# Editing a nanobody against a bacterial gamma-butyrobetaine hydroxylase-like domain

The target is a bacterial gamma-butyrobetaine hydroxylase-like N-terminal domain-containing protein: MAGLNPQTPVPTELKLHRKSGVLSVTFNDGKAFNFPCEFLRVYSPSAEVRGHEPGQEILQTGKKNVTITHIEPIGRYAVRLDFSDGHNTGLYSWDLLYDYGLNQETMWQDYLQRLQAASGSRETG

The starting binder is a 123-residue nanobody: EVQLVESGGGLVKPGGSLRLSCAASGFTVSSRAMAWFRQAPGKEREFVSAIFTSGIRLVADSVKGRFTISRDNAKNSLYLQMNSLRAEDTAVYYCAAAEGDTGGTYPSDYVVWGQGTLVTVSS

Co-folded model of the target and the binder:
């Protein structure tokens, strides 16, 4: 896979759509992605979601109405997102956000399948 | 002494445009996260837009597509270009600076504040 992407695109603008629960990210290569806050929450890169070892990912349920309440840049390489449910331990690097943008639909369908298999719900309760 | 001084507020008709300016002294605008906030009478101070030292911009959904934050390092100034103004944009607008590169959408993220400049959008 070496040589296909010699440099990671970097964002130029982030737009937080508080009422619709969407974070829009525009990259310097001209691509723009719209991330539902729920998507970012259930795929948070935090150890609370991914676990400490491969295969220990923790299925996130009840996150349908979660929004982003605060965005904090971390150095020149990532943002920390604070969510309305109190989750704030995920650092979203630019390469992670770009990868999520490219694979969003597939990842969302994989999440829904995992949710159904576990008899989980997106609804709180 | 670190100071921020806003200017450019005034009365404008709906659909009009204004450019707000914020002159900084005592620090370089490119060295800190910088932001605009606004406060309408009886309401809490609301985040409008920020620009980080990297040049990345953060924009509130209430003003997306209408307001643009920018800075001019040679003039050591921050700007807010406001287009397609609406009555709900009526507020006192504040320029703010974080202590360093770290800032966000909360007023408590910012340690230096200007005095504010009033924007009134009215027929």
């Amino acid at each position: 896979m070496a040589g296909l992407n010699p440099q990671t695109p970097v964002p130029t603008e982030l737009k937080l759509h508080r009422k619709s629960g969407v974070l829009s990210v525009t990259f310097n290569d001209g691509k723009a992605f719209n991330f539902p806050c729920e998507f970012l929450r259930v795929y948070s890169p935090s150890a609370e979601v991914r676990g400490h070892e491969p295969g220990q990912e923790i299925l996130q349920t009840g996150k349908k109405n979660v929004t982003i309440t605060h965005i904090e840049p971390i150095g020149r390489y990532a943002v920390r997102l604070d969510f309305s449910d109190g989750h704030n331990t995920g650092l979203y690097s630019w390469d992670l956000l770009y990868d999520y943008g490219l694979n969003q639909e597939t990842m969302w369908q994989d999440y829904l399948q995992r949710l159904q298999a576990a008899s989980g719900s997106r609804e709180t309760g | 002494e670190v100071q921020l001084v806003e200017s450019g507020g005034g009365l404008v008709k709906p659909g009009g445009s204004l450019r707000l300016s914020c002159a900084a002294s005592g620090f370089t605008v490119s060295s800190r996260a910088m932001a605009w906030f606004r406060q309408a009478p009886g309401k809490e101070r609301e985040f409008v837009s920020a620009i980080f030292t990297s040049g990345i911009r953060l924009v509130a959904d209430s003003v997306k597509g209408r307001f643009t934050i920018s800075r001019d390092n040679a003039k050591n100034s921050l700007y807010l270009q406001m287009n397609s103004l609406r009555a709900e944009d009526t507020a006192v607008y504040y320029c703010a600076a974080a202590e360093g590169d770290t800032g966000g959408t909360y007023p408590s993220d910012y340690v230096v504040w200007g005095q504010g400049t009033l924007v009134t959008v009215s027929s």

The site centres on two target strands, T12 to H17 and T69 to P73, with helix residue W94 nearby. The binder's CDR2 pairs backbone to backbone with the first strand, while CDR3 meets the second. Numbering is sequential along each chain. All structures and binding outcomes here are computed predictions, not measurements.

## R57H+T102M

What is the predicted net effect of R57H+T102M on binding? A large loss. Binder R57 forms a salt bridge with target E13, and binder T102 rests against target E72. With both replaced, the nanobody cannot be placed reliably, and neither edit can be singled out. The start remains the working design.

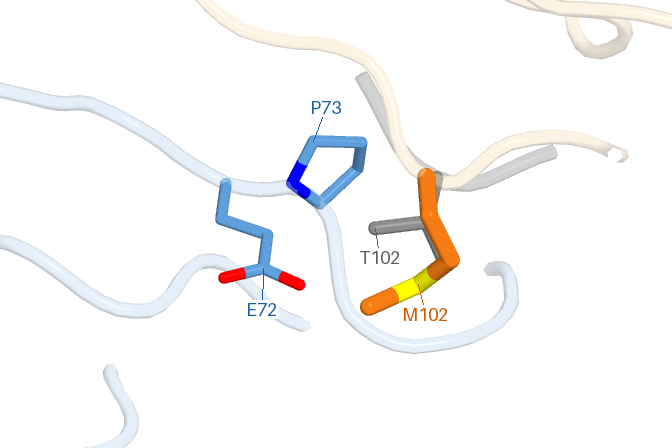
T102M overlaid on the earlier pose near target E72 and P73, with the old side chain gray, the new orange and target residues blue. Dashes in these pictures mark polar contacts in a single prediction; the text counts only contacts that most of the models share.

## T105Y

Is T105Y predicted to bind more strongly? No, about equally. This CDR3 position trades a hydrogen bond to the target's T69 backbone for packing against L16 and I71. The exchange may roughly balance, and threonine stays.

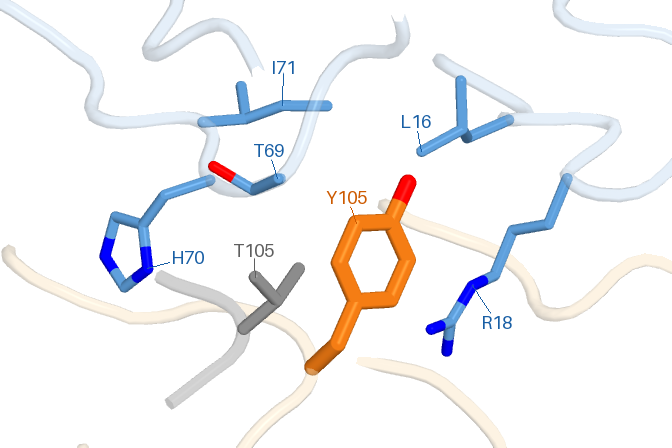
T105Y beside target L16, T69 and I71.

## R57Q+G104S

Would you keep R57Q+G104S or drop it? Keep it; predicted binding improves. Binder Q57 retains the backbone bonds to target T12 and L14 but loses the E13 salt bridge. In CDR3, serine meets target H70, which glycine only grazed. Both edits enter the working design, though this comparison cannot divide the credit.

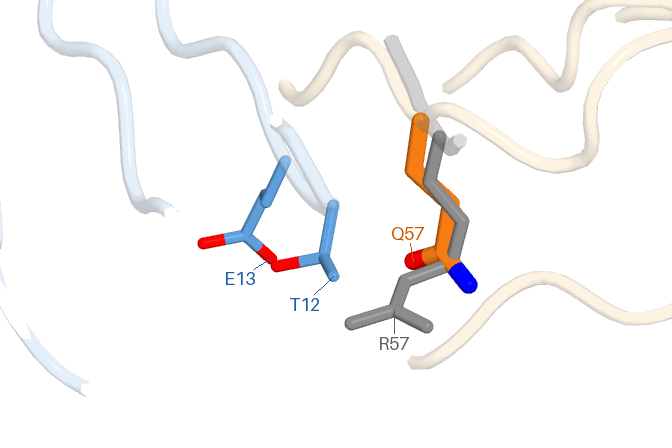
R57Q beside target T12 and E13.

## D101F+Y106H

Is D101F+Y106H expected to bind more strongly than the working design? No, far more weakly. Binder D101 sits at the edge of target I71 to P73, and binder Y106 leans on target T69. The candidate has no dependable placement, so contacts cannot show which edit hurts.

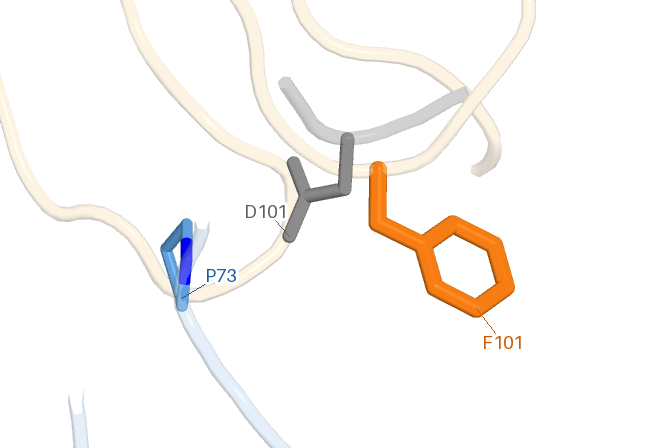
D101F overlaid on the earlier pose near target P73.

## F52W

What is the modelled outcome of F52W? An improvement, which is carried forward. Phenylalanine in CDR2 contacts target I71 and P73, whereas tryptophan spans P73 and W94, plausibly covering this hydrophobic patch better. The pose also shifts: binder V59 gains a backbone bond to target L16, and binder D101 a salt bridge with target R76.

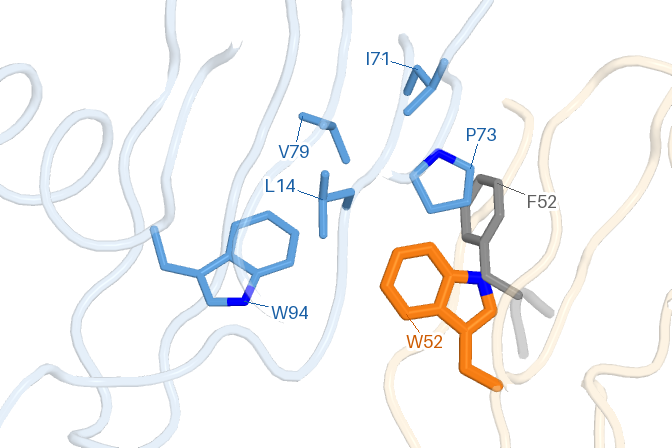
F52W among target I71, P73 and W94.

## D101E+Y106N

Suppose you introduce D101E+Y106N: what happens to predicted binding? It falls sharply, with no trustworthy pose. In the working design, binder D101 pairs with target R76, and binder Y106 now touches target H70 and hydrogen-bonds to D82. Lengthening the acid or removing the ring could each disturb that fit.

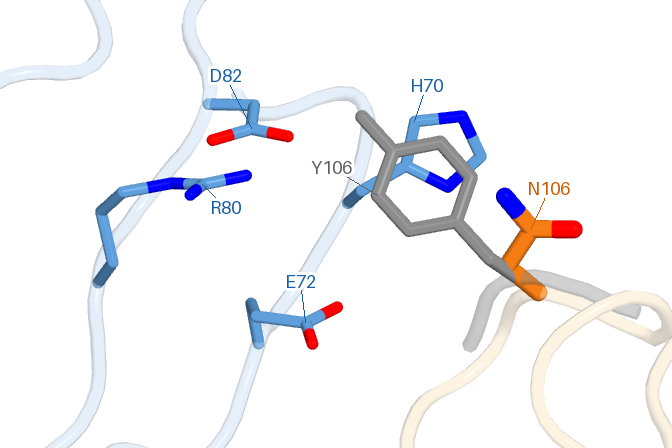
Y106N near target H70, E72, R80 and D82.

## S104G

What net effect is expected from S104G? A large loss. Binder S104 now lies against target E72, while glycine only brushes I71 and P73. This single edit shows that serine matters here, perhaps both for its contact and for limiting loop flexibility.

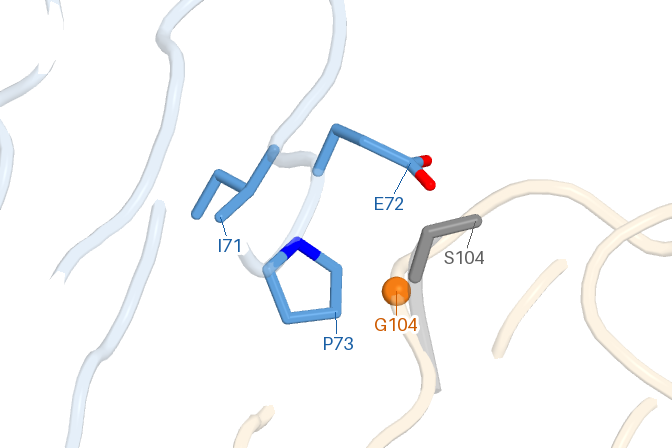
S104G beside target I71, E72 and P73.

## V59Y+S104G

Is V59Y+S104G a stronger binder in the prediction? No, it is much weaker. Binder Y59 still contacts target E13 and K15 but lacks valine's backbone bond to L16. Glycine again gives up serine's packing against target E72, and that edit alone could explain the loss.

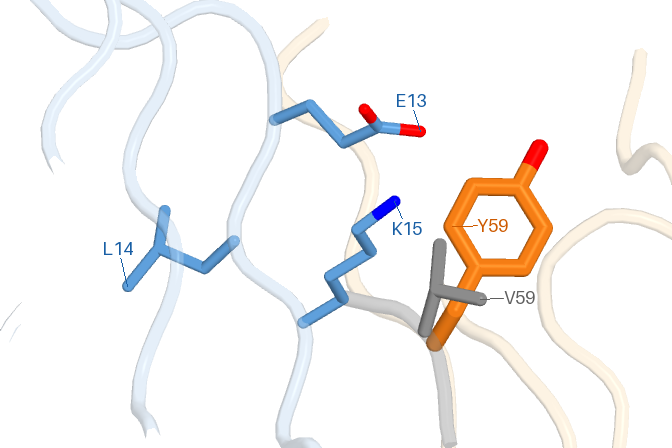
V59Y beside target E13, L14 and K15.

## T105L

Should T105L be kept or dropped? Drop it; predicted binding suffers badly, leaving no reliable pose. Binder T105 now hydrogen-bonds to target H70 and the I71 backbone. Leucine has no hydroxyl, which probably matters more here than in the earlier pose, where tyrosine is tolerated.

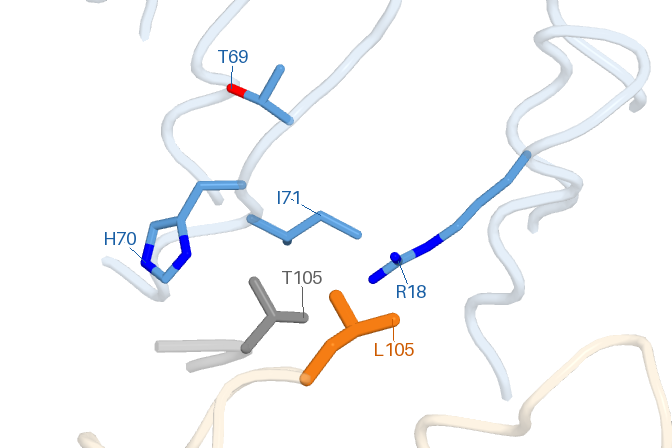
T105L near target T69, H70 and I71.

## I56L+S104M

Does I56L+S104M beat the working design in predicted binding? No, it is far weaker and cannot be placed with confidence. Binder I56 only skims the target around P11 and W94, while binder S104 sits against target E72. Methionine may crowd that spot, but its effect is not isolated.

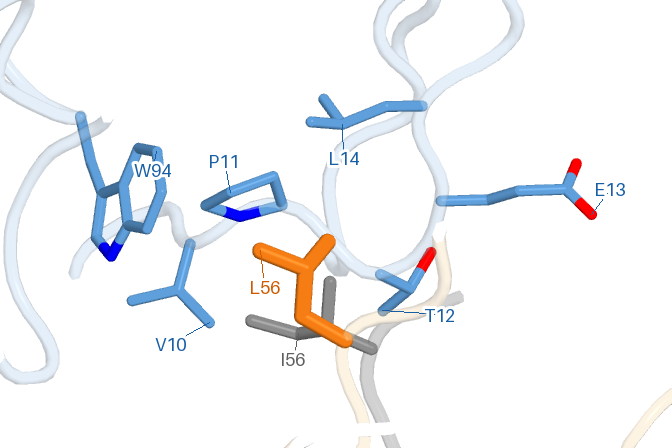
I56L near target P11, L14 and W94.

## G103V+T105L

What is the computed outcome of G103V+T105L? A large reduction, with the pose left uncertain. Binder G103 lies just within reach of target P73, and binder T105 bonds to target H70 and I71. Since T105L is damaging alone, this candidate says little about valine.

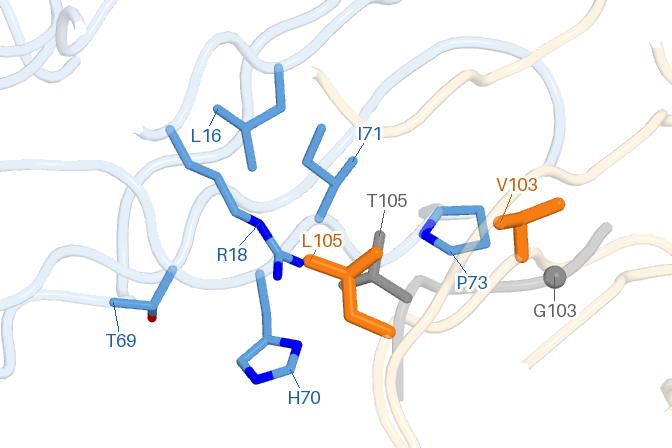
G103V+T105L overlaid on the earlier pose near target H70, I71 and P73.

## G103D

If you introduce G103D, what happens to modelled binding? It drops steeply, and no credible pose emerges. Glycine's faint contact with target P73 does not explain this. The CDR3 loop may need glycine's backbone freedom, or lack room for a charged side chain.

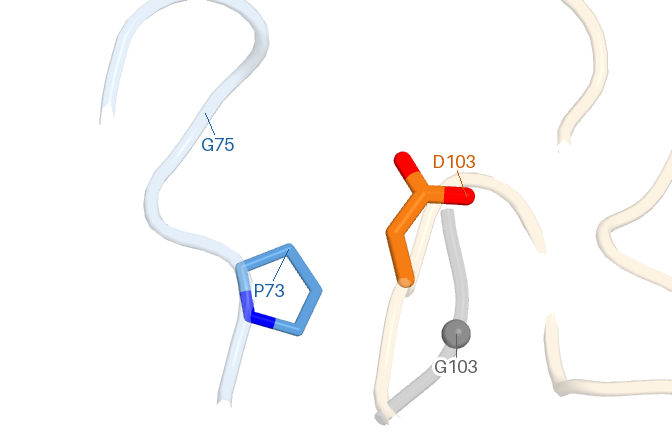
G103D overlaid on the earlier pose near target P73 and G75.

## W52I

What is the net effect of W52I on predicted binding? A large loss, with no settled placement. Binder W52 lies against target P73 and W94. The smaller, branched isoleucine probably cannot replace that broad aromatic surface.

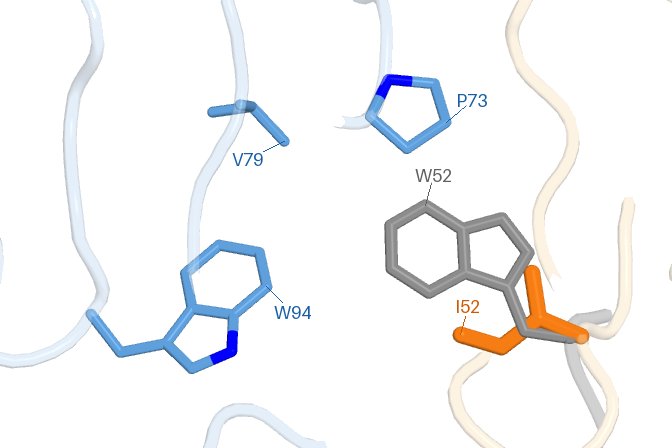
W52I overlaid on the earlier pose near target P73, V79 and W94.

## Q57R

Is Q57R expected to be a stronger binder? Yes, and it joins the working design. Both residues make backbone bonds to target T12 and L14, but arginine restores packing and a salt bridge with E13. This suggests that the earlier R57Q+G104S gain comes from serine.

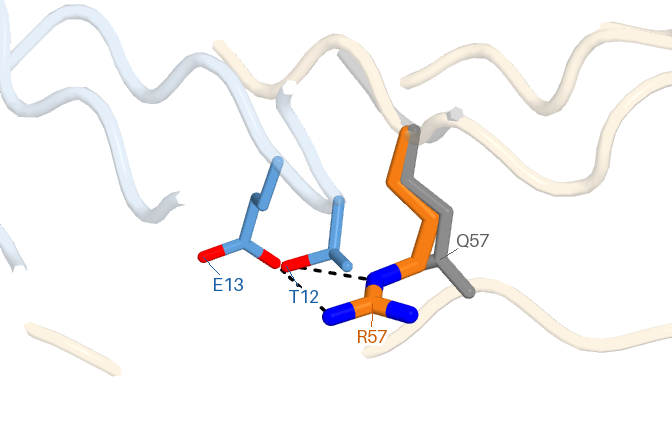
Q57R beside target T12 and E13.

## V59Y

Would you keep V59Y on its own? Drop it; predicted binding suffers. Like valine, tyrosine contacts target E13 and K15 and makes backbone bonds to L14 and L16, so the contacts do not explain the loss. Compact, beta-branched valine may suit this strand pairing better.

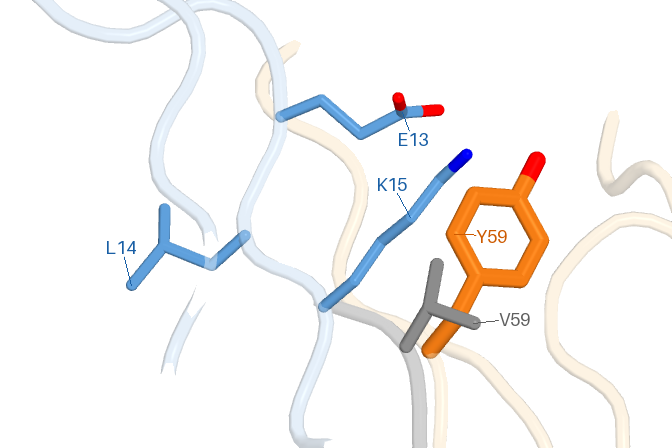
V59Y alongside target E13, L14 and K15.

## Y106R+D109G

Is Y106R+D109G predicted to bind more strongly than the working design? Yes, and both edits are adopted. Binder R106 keeps the contact with target H70, adds E72, and replaces tyrosine's hydrogen bond to D82 with a salt bridge, despite the target's positive R80 nearby. Binder position 109 has no stable contact before or after. Charge pairing is a plausible cause, but neither edit is tested alone.

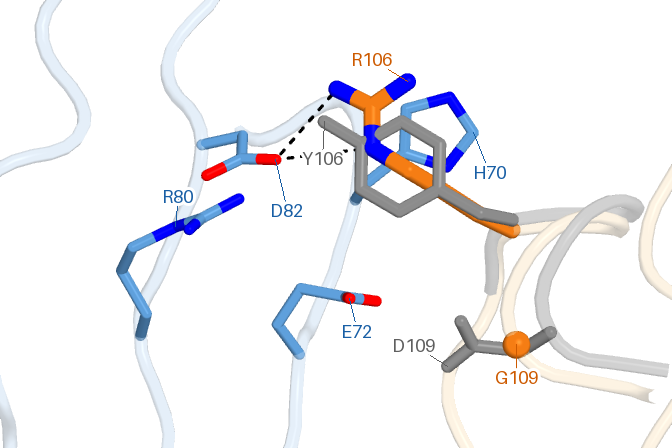
Y106R+D109G with target H70, E72, R80 and D82.

## S104T

What binding outcome is predicted for S104T? A reduction. Binder S104 now hydrogen-bonds to target E72. Threonine keeps that bond, adds packing there and bonds to the target's I71 backbone. These extra contacts leave the loss unexplained, though branching may strain the loop.

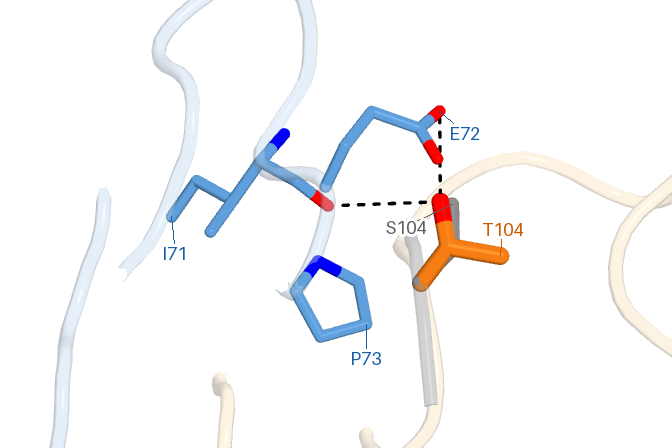
S104T beside target I71, E72 and P73.

## I56T+R106K

Suppose you introduce I56T+R106K: what happens to computed binding? It decreases greatly. Binder position 56 leaves target W94 for P11 and T12, hydrogen-bonding to the P11 backbone. Binder K106 keeps the salt bridge with target D82 but loses contact with E72. Either lost contact could contribute.

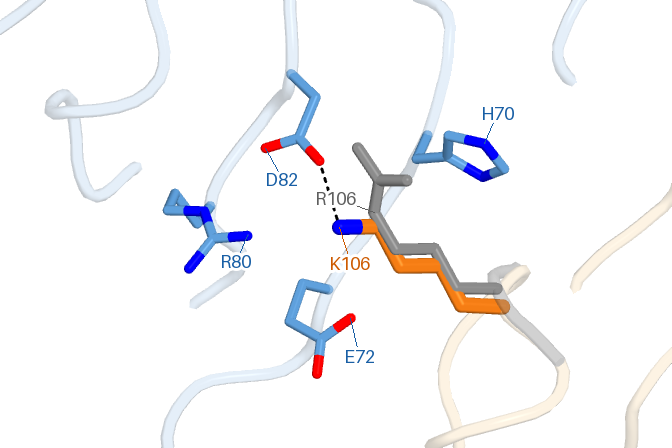
R106K near target H70, E72, R80 and D82.

## What this target wants from a binder

The best design carries F52W+G104S+Y106R+D109G, has a confidently modelled interface, and is predicted to bind far better than the start: EVQLVESGGGLVKPGGSLRLSCAASGFTVSSRAMAWFRQAPGKEREFVSAIWTSGIRLVADSVKGRFTISRDNAKNSLYLQMNSLRAEDTAVYYCAAAEGDTGSTRPSGYVVWGQGTLVTVSS

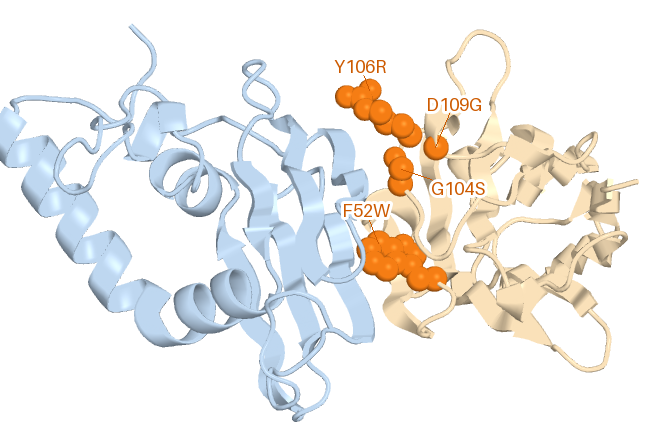
The whole complex, with the target pale blue, the binder pale orange and side chains that differ from the start as orange spheres.

In the binder's CDR2, the predictions favor backbone pairing with target T12, L14 and L16, supported by arginine at 57 facing target E13 and compact valine at 59. They also favor tryptophan at binder position 52 against target P73 and W94, with hydrophobic binder I56 and L58 alongside.

In CDR3, they favor glycine at 103, serine at 104 for target E72, and threonine at 105 for target H70 and I71. Binder D101 and R106 complement target R76 and D82, although both positions are tested only in paired edits.

The predictions argue against losing the aromatic ring at binder position 52, putting tyrosine at 59, enlarging 103 or 104, or removing the hydroxyl at 104 or 105. Extra contacts alone do not guarantee stronger predicted binding.